# Side-chain replacements in a nanobody against a RelE/ParE family toxin

The starting design is a 112-residue nanobody that sits against a largely helical surface of its target, a RelE/ParE family toxin from a type II toxin-antitoxin system of Roseateles. Every structure and binding outcome described here is computed, not measured.

Target sequence: MAAPVYVVEGFRRWMRKQPLRELDLCRAVAEMTRGLVDADLGSGLVKKRIGRSGAGKRSGYRVLVARRNEGPWFFVEGYAKNQQGNVEGAELRAFQRYGLALMTMSSPELLAAVGQGKLKEVNCDEETEVSAGQANPARGAAVA

Starting design: EVQLVESGGGLVQAGGSLRLSCVASGITIRFNDLAWYRQPPGNERDWVATITPVLNTYADSVKGRFTVSRDNAKNTLYLQMNSLEPEDTATYYCWDKYTGIWGQGTLVTVSS

Predicted structure:
Amino acid sequence: MAAPVYVVEGFRRWMRKQPLRELDLCRAVAEMTRGLVDADLGSGLVKKRIGRSGAGKRSGYRVLVARRNEGPWFFVEGYAKNQQGNVEGAELRAFQRYGLALMTMSSPELLAAVGQGKLKEVNCDEETEVSAGQANPARGAAVA
Amino acid sequence: EVQLVESGGGLVQAGGSLRLSCVASGITIRFNDLAWYRQPPGNERDWVATITPVLNTYADSVKGRFTVSRDNAKNTLYLQMNSLEPEDTATYYCWDKYTGIWGQGTLVTVSS
Repeated sequence: MAAPVYVVEGFRRWMRKQPLRELDLCRAVAEMTRGLVDADLGSGLVKKRIGRSGAGKRSGYRVLVARRNEGPWFFVEGYAKNQQGNVEGAELRAFQRYGLALMTMSSPELLAAVGQGKLKEVNCDEETEVSAGQANPARGAAVA
Repeated sequence: EVQLVESGGGLVQAGGSLRLSCVASGITIRFNDLAWYRQPPGNERDWVATITPVLNTYADSVKGRFTVSRDNAKNTLYLQMNSLEPEDTATYYCWDKYTGIWGQGTLVTVSS
């Protein structure tokens, strides 16, 4: 059973300004499950390159992701390719505390956080084209 | 120096609304757990609401009437109070869990 994947509110707002799709996050989760991360920042926080790619593996974005072993994945912060992506010192400690708060939430708290719009669950089911509207914008966009 | 400064208190009639502000300086509130408390006249300080980066919680007595929020760009915590009742009369304080610091308080008086 795959662990749930969440994006925090701020990450979701940032992501809407990028050409990234939820499927790109799902690919990153699959890679991280296999141990493919770009940096381990401690306390369950990792840095991972992601990108929207079919043929090329060009990663233009870096993300901070929080996770404990068996728990959900939390996408916390994103950086575009022309931004500083290094997190150190007090900023790193702040992200570690934030990640800990996310990773220690109970199931009722996670449900409440989703209901409040603080988190959104990402559907990583490969058989589901859940973003059909996102996948169809060019073909259907003239009408919608 | 870390400071929390509340404002927005005043006299309001029952059924009215008021928005309290708590401006933080010396800390960045984005990742902090912050709370509103209130102290009715002659009583102890009571918890009202907590905001964390991922979850808001409320005392039963204020659920549905009060909303806590924050504006990270202004480094400010808010308490929107609707459908006010005379029992909401109190001095309202903001509190930062990380530093343990309290604001000076702002008085809210709800008249019948």

Residues are numbered sequentially along each chain, not by an antibody scheme. In CDR1, the binder's Arg30 forms a salt bridge with target Glu77, and Phe31 lies against the helix bearing target Ala94, Phe95 and Tyr98. In CDR2, Pro53, Val54 and Leu55 cover the target from Tyr98 to Ala113, while Thr52 and Asn56 make hydrogen bonds around target Gln116 and Lys118. In CDR3, the binder's own Tyr98 rests on target Arg97.

Each mutant is built from, and compared with, the incumbent, the best design up to that point.

## 1. N32L and T52I

These replacements remove Asn32, which grazes target Arg97, and Thr52, which has a backbone hydrogen bond with target Lys118. In the model, the pair appears to leave the binder far worse at binding, and the starting design stays. No reliable pose emerges. Exchanging polar side chains for larger hydrophobic ones may disturb the loops, but neither replacement can be blamed individually.

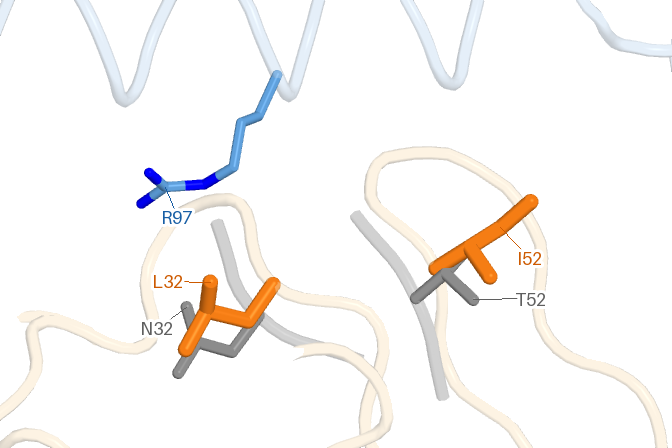
N32L and T52I with target Arg97; in close-ups, old side chains are gray, new ones orange and target residues blue. Dashes in these pictures mark polar contacts in a single prediction; the text goes by what most predictions agree on, which may be fewer bonds.

## 2. L55I

Binder Leu55 nestles against target Glu109, Ala112 and Ala113. The L55I mutant is predicted to bind less well and is dropped. Ile55 keeps Glu109 but loses the alanines. Isoleucine branches closer to the backbone than leucine, which likely spoils the fit despite equal size.

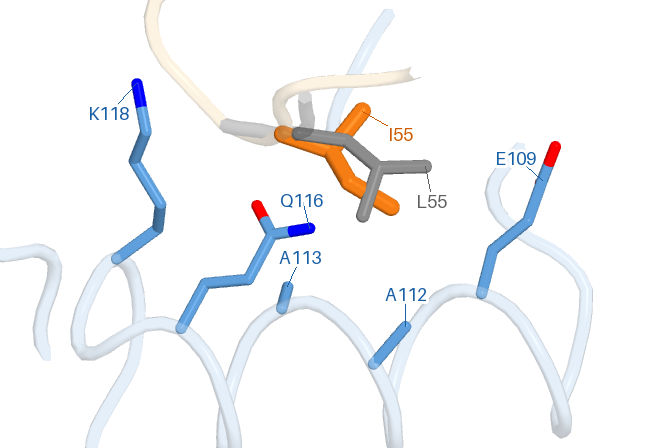
L55I with target Glu109, Ala112, Ala113, Gln116 and Lys118.

## 3. F31M and N56S

Binder Phe31 contacts target Ala94, Phe95 and Tyr98, while Asn56 hydrogen-bonds to target Lys118 and, through a backbone interaction, Gln116. Against the incumbent, F31M with N56S is predicted to lose heavily and is discarded. The model cannot place this mutant with confidence. Flexible methionine may pack less firmly, or serine may be too short to replace asparagine.

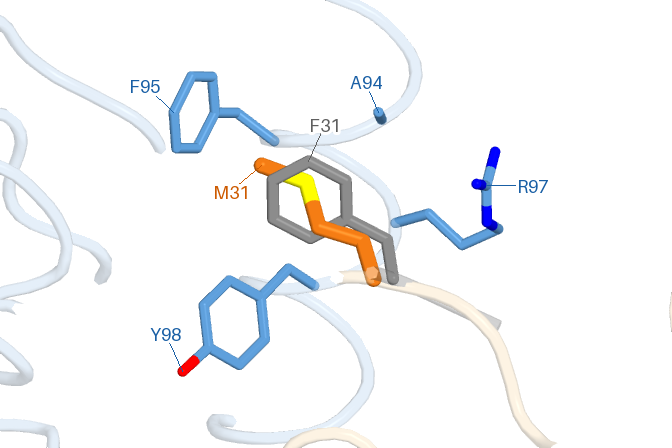
F31M with target Ala94, Phe95, Arg97 and Tyr98.

## 4. Y98E

The binder's Tyr98 leans on target Arg97. Y98E is predicted to render the binder stickier toward the target, and this mutant becomes the incumbent. Glu98 makes no persistent contact, although binder Asn56 now also packs against target Gln116. A negative charge near Arg97 is plausibly helpful, but the contacts do not clearly explain the gain.

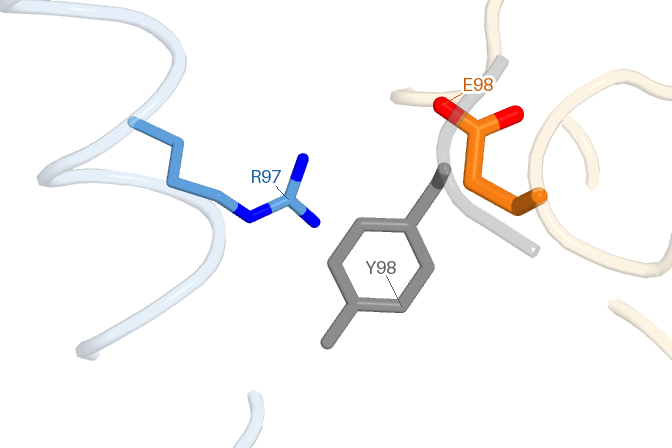
Y98E with target Arg97.

## 5. V54A

In the incumbent, Val54 touches target Tyr98, Ala101, Leu102 and Met105. V54A appears to weaken modelled binding and is not retained. Ala54 reaches only Met105, and binder Asn56 stops packing against target Gln116. With the surrounding residues unchanged, the smaller side chain probably leaves this hydrophobic patch underfilled.

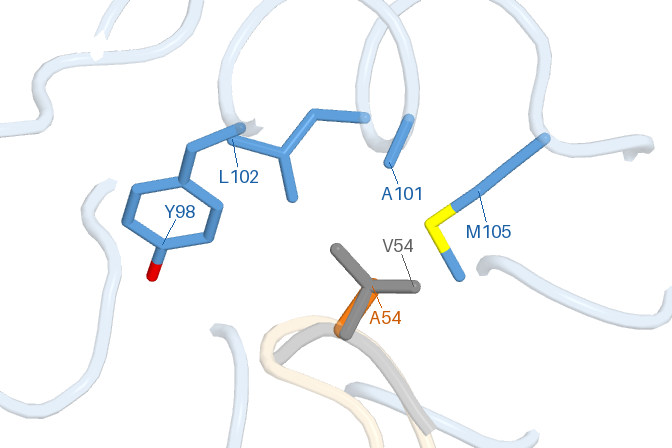
V54A with target Tyr98, Ala101, Leu102 and Met105.

## 6. F31V and N56Q

These replacements alter Phe31, on target Ala94, Phe95 and Tyr98, and Asn56, which engages target Gln116 and Lys118. The mutant is expected to bind much more weakly, so the incumbent stands. Its placement on the target is uncertain. Valine may fall short of the helix, and glutamine may carry its amide too far out; their effects cannot be separated.

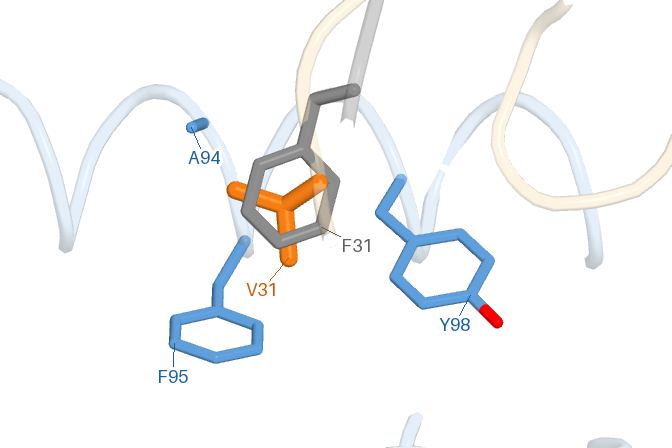
F31V with target Ala94, Phe95 and Tyr98.

## 7. N56L

Here the only residue replaced is Asn56, the hydrogen-bonding partner of target Gln116 and Lys118. On computed binding, N56L loses to the incumbent by a wide margin and is rejected. Leu56 preserves the backbone hydrogen bond with Gln116, but neither the packing there nor the bond to Lys118. Leucine roughly matches asparagine in shape, so the polar amide is probably what matters.

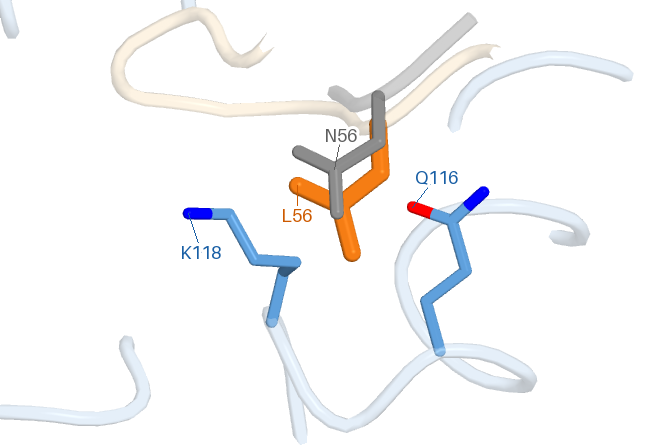
N56L with target Gln116 and Lys118.

## 8. I51Y and P53I

Binder Ile51 only brushes target Lys118, and Pro53 sits against target Tyr98. Together, I51Y and P53I leave the binder about as sticky as before in the prediction, and the incumbent is kept. Tyr51 lies along Lys118 and hydrogen-bonds to it, while Ile53 maintains contact with target Tyr98. The added interaction may be offset by losing proline's rigidity, or both replacements may be nearly neutral.

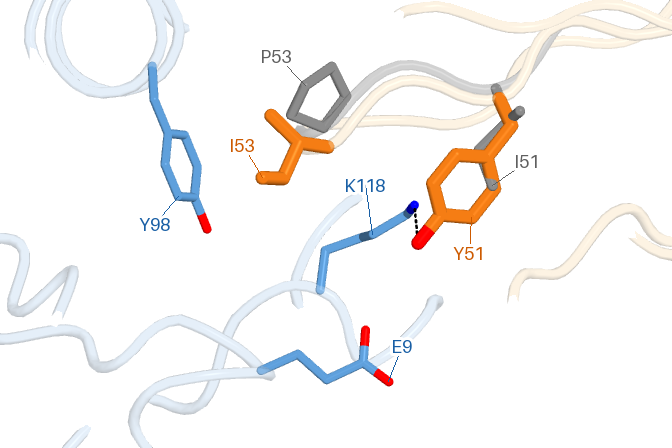
I51Y and P53I with target Glu9, Tyr98 and Lys118.

## 9. L55Q

L55Q puts a polar amide where leucine meets target Glu109, Ala112 and Ala113. Modelled binding is far worse, and the replacement is discarded. Gln55 leaves that patch and only skims target Gln116 and Lys118, while binder Asn56 loses its packing on Gln116. A new salt bridge from binder Glu98 to target Arg97 does not compensate, suggesting that hydrophobic contact at position 55 matters more.

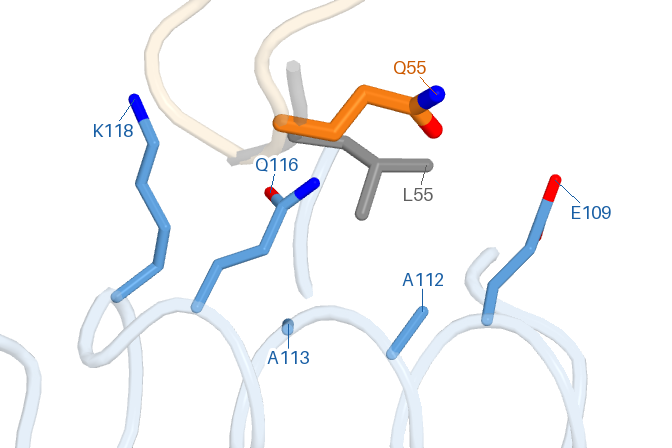
L55Q with target Glu109, Ala112, Ala113, Gln116 and Lys118.

## 10. F31L and V54A

Both replacements shrink hydrophobic residues: Phe31, against target Ala94, Phe95 and Tyr98, and Val54, against target Tyr98, Ala101, Leu102 and Met105. This mutant is predicted to bind better and becomes the incumbent. Leu31 keeps the phenylalanine's partners, and Ala54 touches Leu102. Binder Leu55 gains target Met105, and binder Glu98 forms a salt bridge with target Arg97.

Because V54A alone was unfavorable, either leucine outweighs its cost or the smaller residues together let the binder settle differently. F31L is not tested alone, so the question remains open.

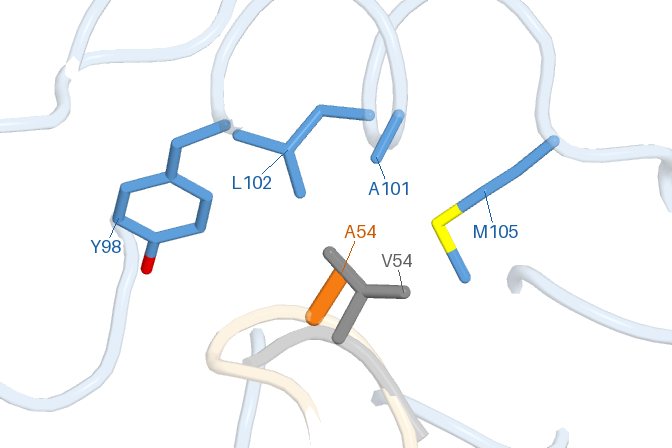
V54A with target Tyr98, Ala101, Leu102 and Met105.

## 11. L55I and N56L

Binder Leu55 now spans target Met105, Glu109, Ala112 and Ala113, and its neighbor Asn56 engages target Gln116 and Lys118. Against the incumbent, L55I with N56L suffers a large loss in predicted binding and is set aside. No dependable pose is found. Each replacement was unfavorable alone, and together they probably loosen adjacent hydrophobic and polar anchors.

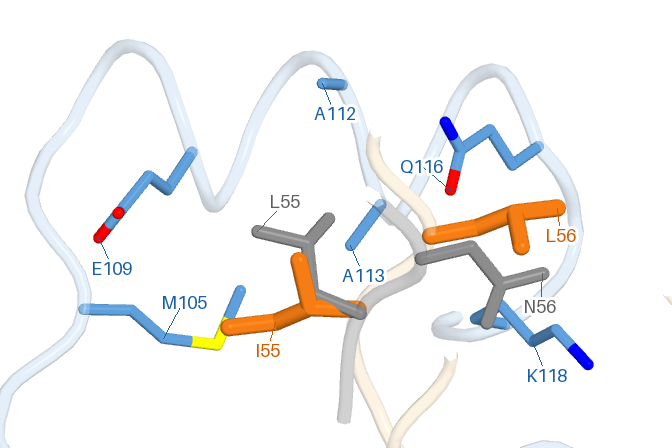
L55I and N56L with target Met105, Glu109, Ala112, Ala113, Gln116 and Lys118.

## 12. L31F and T52S

L31F restores phenylalanine where leucine meets target Ala94, Phe95 and Tyr98, and T52S trims the threonine that has a backbone hydrogen bond with target Lys118. The pair makes the binder less sticky in the model and is not adopted. Both positions keep their partners, but contact with target Met105 passes from binder Leu55 to Ala54. This fits a preference for Leu31 alongside Ala54, although losing threonine's methyl group could also be responsible.

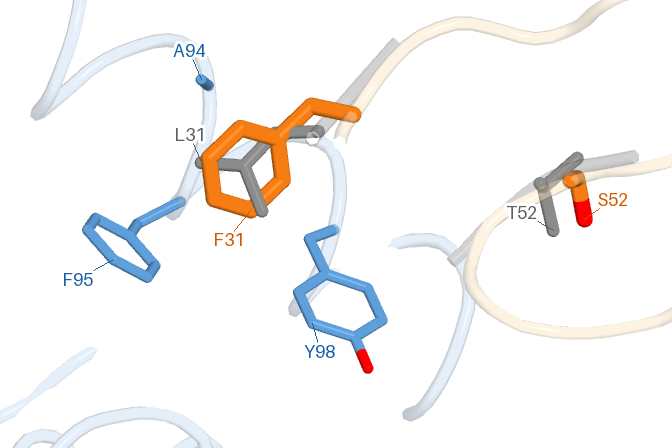
L31F and T52S with target Ala94, Phe95 and Tyr98.

## 13. L55Y

L55Y introduces an aromatic ring where leucine contacts target Met105, Glu109, Ala112 and Ala113. It appears to leave the binder much worse at binding in the model, and the incumbent stands. The mutant has no convincing pose, perhaps because tyrosine is too bulky. With isoleucine and glutamine also unfavorable, the site seems to select for shape as well as hydrophobicity.

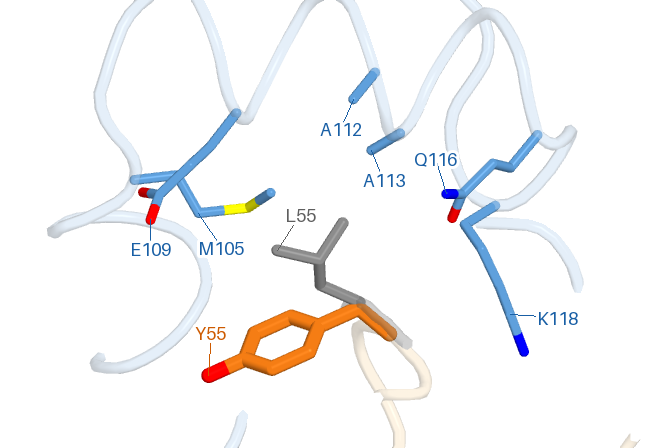
L55Y with target Met105, Glu109, Ala112, Ala113, Gln116 and Lys118.

## 14. N56Y

N56Y places a phenol where asparagine bonds to target Gln116 and Lys118. The mutant is expected to bind far more poorly and is dropped. Its pose is unresolved. Tyrosine can form hydrogen bonds, but its hydroxyl lies much farther from the backbone, so the site probably needs a compact polar group.

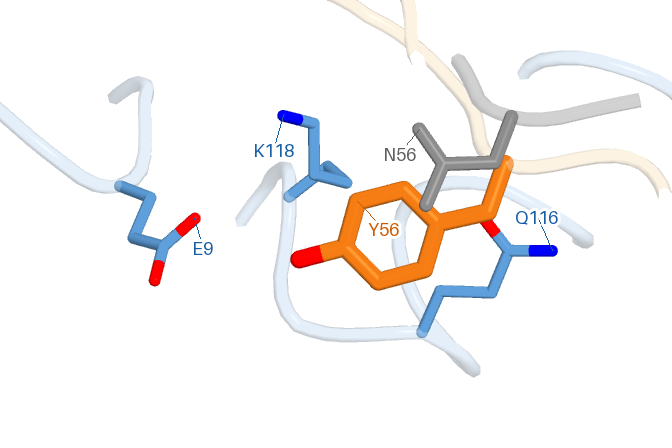
N56Y with target Glu9, Gln116 and Lys118.

## 15. I51D

I51D gives a negative charge to a position where isoleucine makes only glancing contact with target Lys118. Against the incumbent, it wins on predicted binding and is carried forward. Asp51 forms a salt bridge with Lys118, although binder Asn56 no longer packs against target Gln116. Charge pairing probably explains the gain; the tyrosine tried here with P53I also reached Lys118, but without a charge or a net benefit.

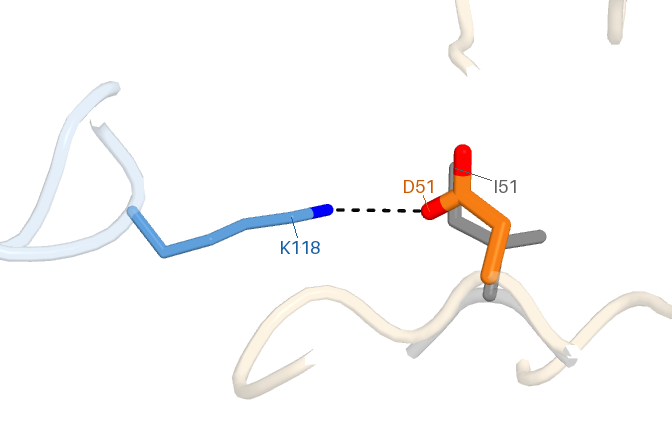
I51D with target Lys118.

## The resulting design

The best design carries F31L, I51D, V54A and Y98E. It is predicted to bind far better than the starting design, with a confidently modelled interface.

Final design: EVQLVESGGGLVQAGGSLRLSCVASGITIRLNDLAWYRQPPGNERDWVATDTPALNTYADSVKGRFTVSRDNAKNTLYLQMNSLEPEDTATYYCWDKETGIWGQGTLVTVSS

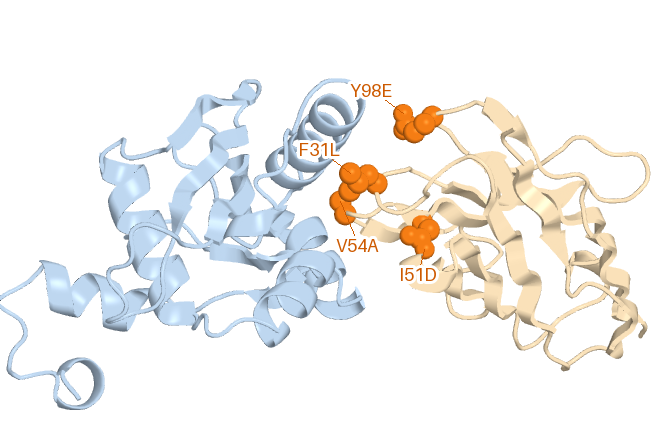
The whole final complex, with the target pale blue, the binder pale orange and side chains that differ from the start as orange spheres.

## What the target wants from a binder

The predictions favor a hydrophobic core flanked by complementary charges. Binder Leu31 covers target Ala94, Phe95 and Tyr98 and has a backbone hydrogen bond with Arg97. Binder Pro53 meets target Tyr98, Ala54 meets target Leu102 and Met105, and Leu55 spans target Met105, Glu109, Ala112 and Ala113. Alanine at 54 is supported only together with Leu31.

Around this core, the predictions favor acidic binder residues facing basic target residues: Asp51 opposite Lys118, and Glu98 opposite Arg97. Binder Thr52 and Asn56 supply hydrogen bonds to target Lys118, with Asn56 also holding Gln116. Binder Arg30 pairs with target Glu77, while framework Arg70 lies near the like charge of target Lys118; neither arginine is varied here.

Binder positions 55 and 56 appear especially intolerant. The predictions favor keeping leucine at 55, avoiding side chains that are polar, aromatic or branched next to the backbone, and keeping the compact amide of asparagine at 56, avoiding hydrophobic or bulky replacements.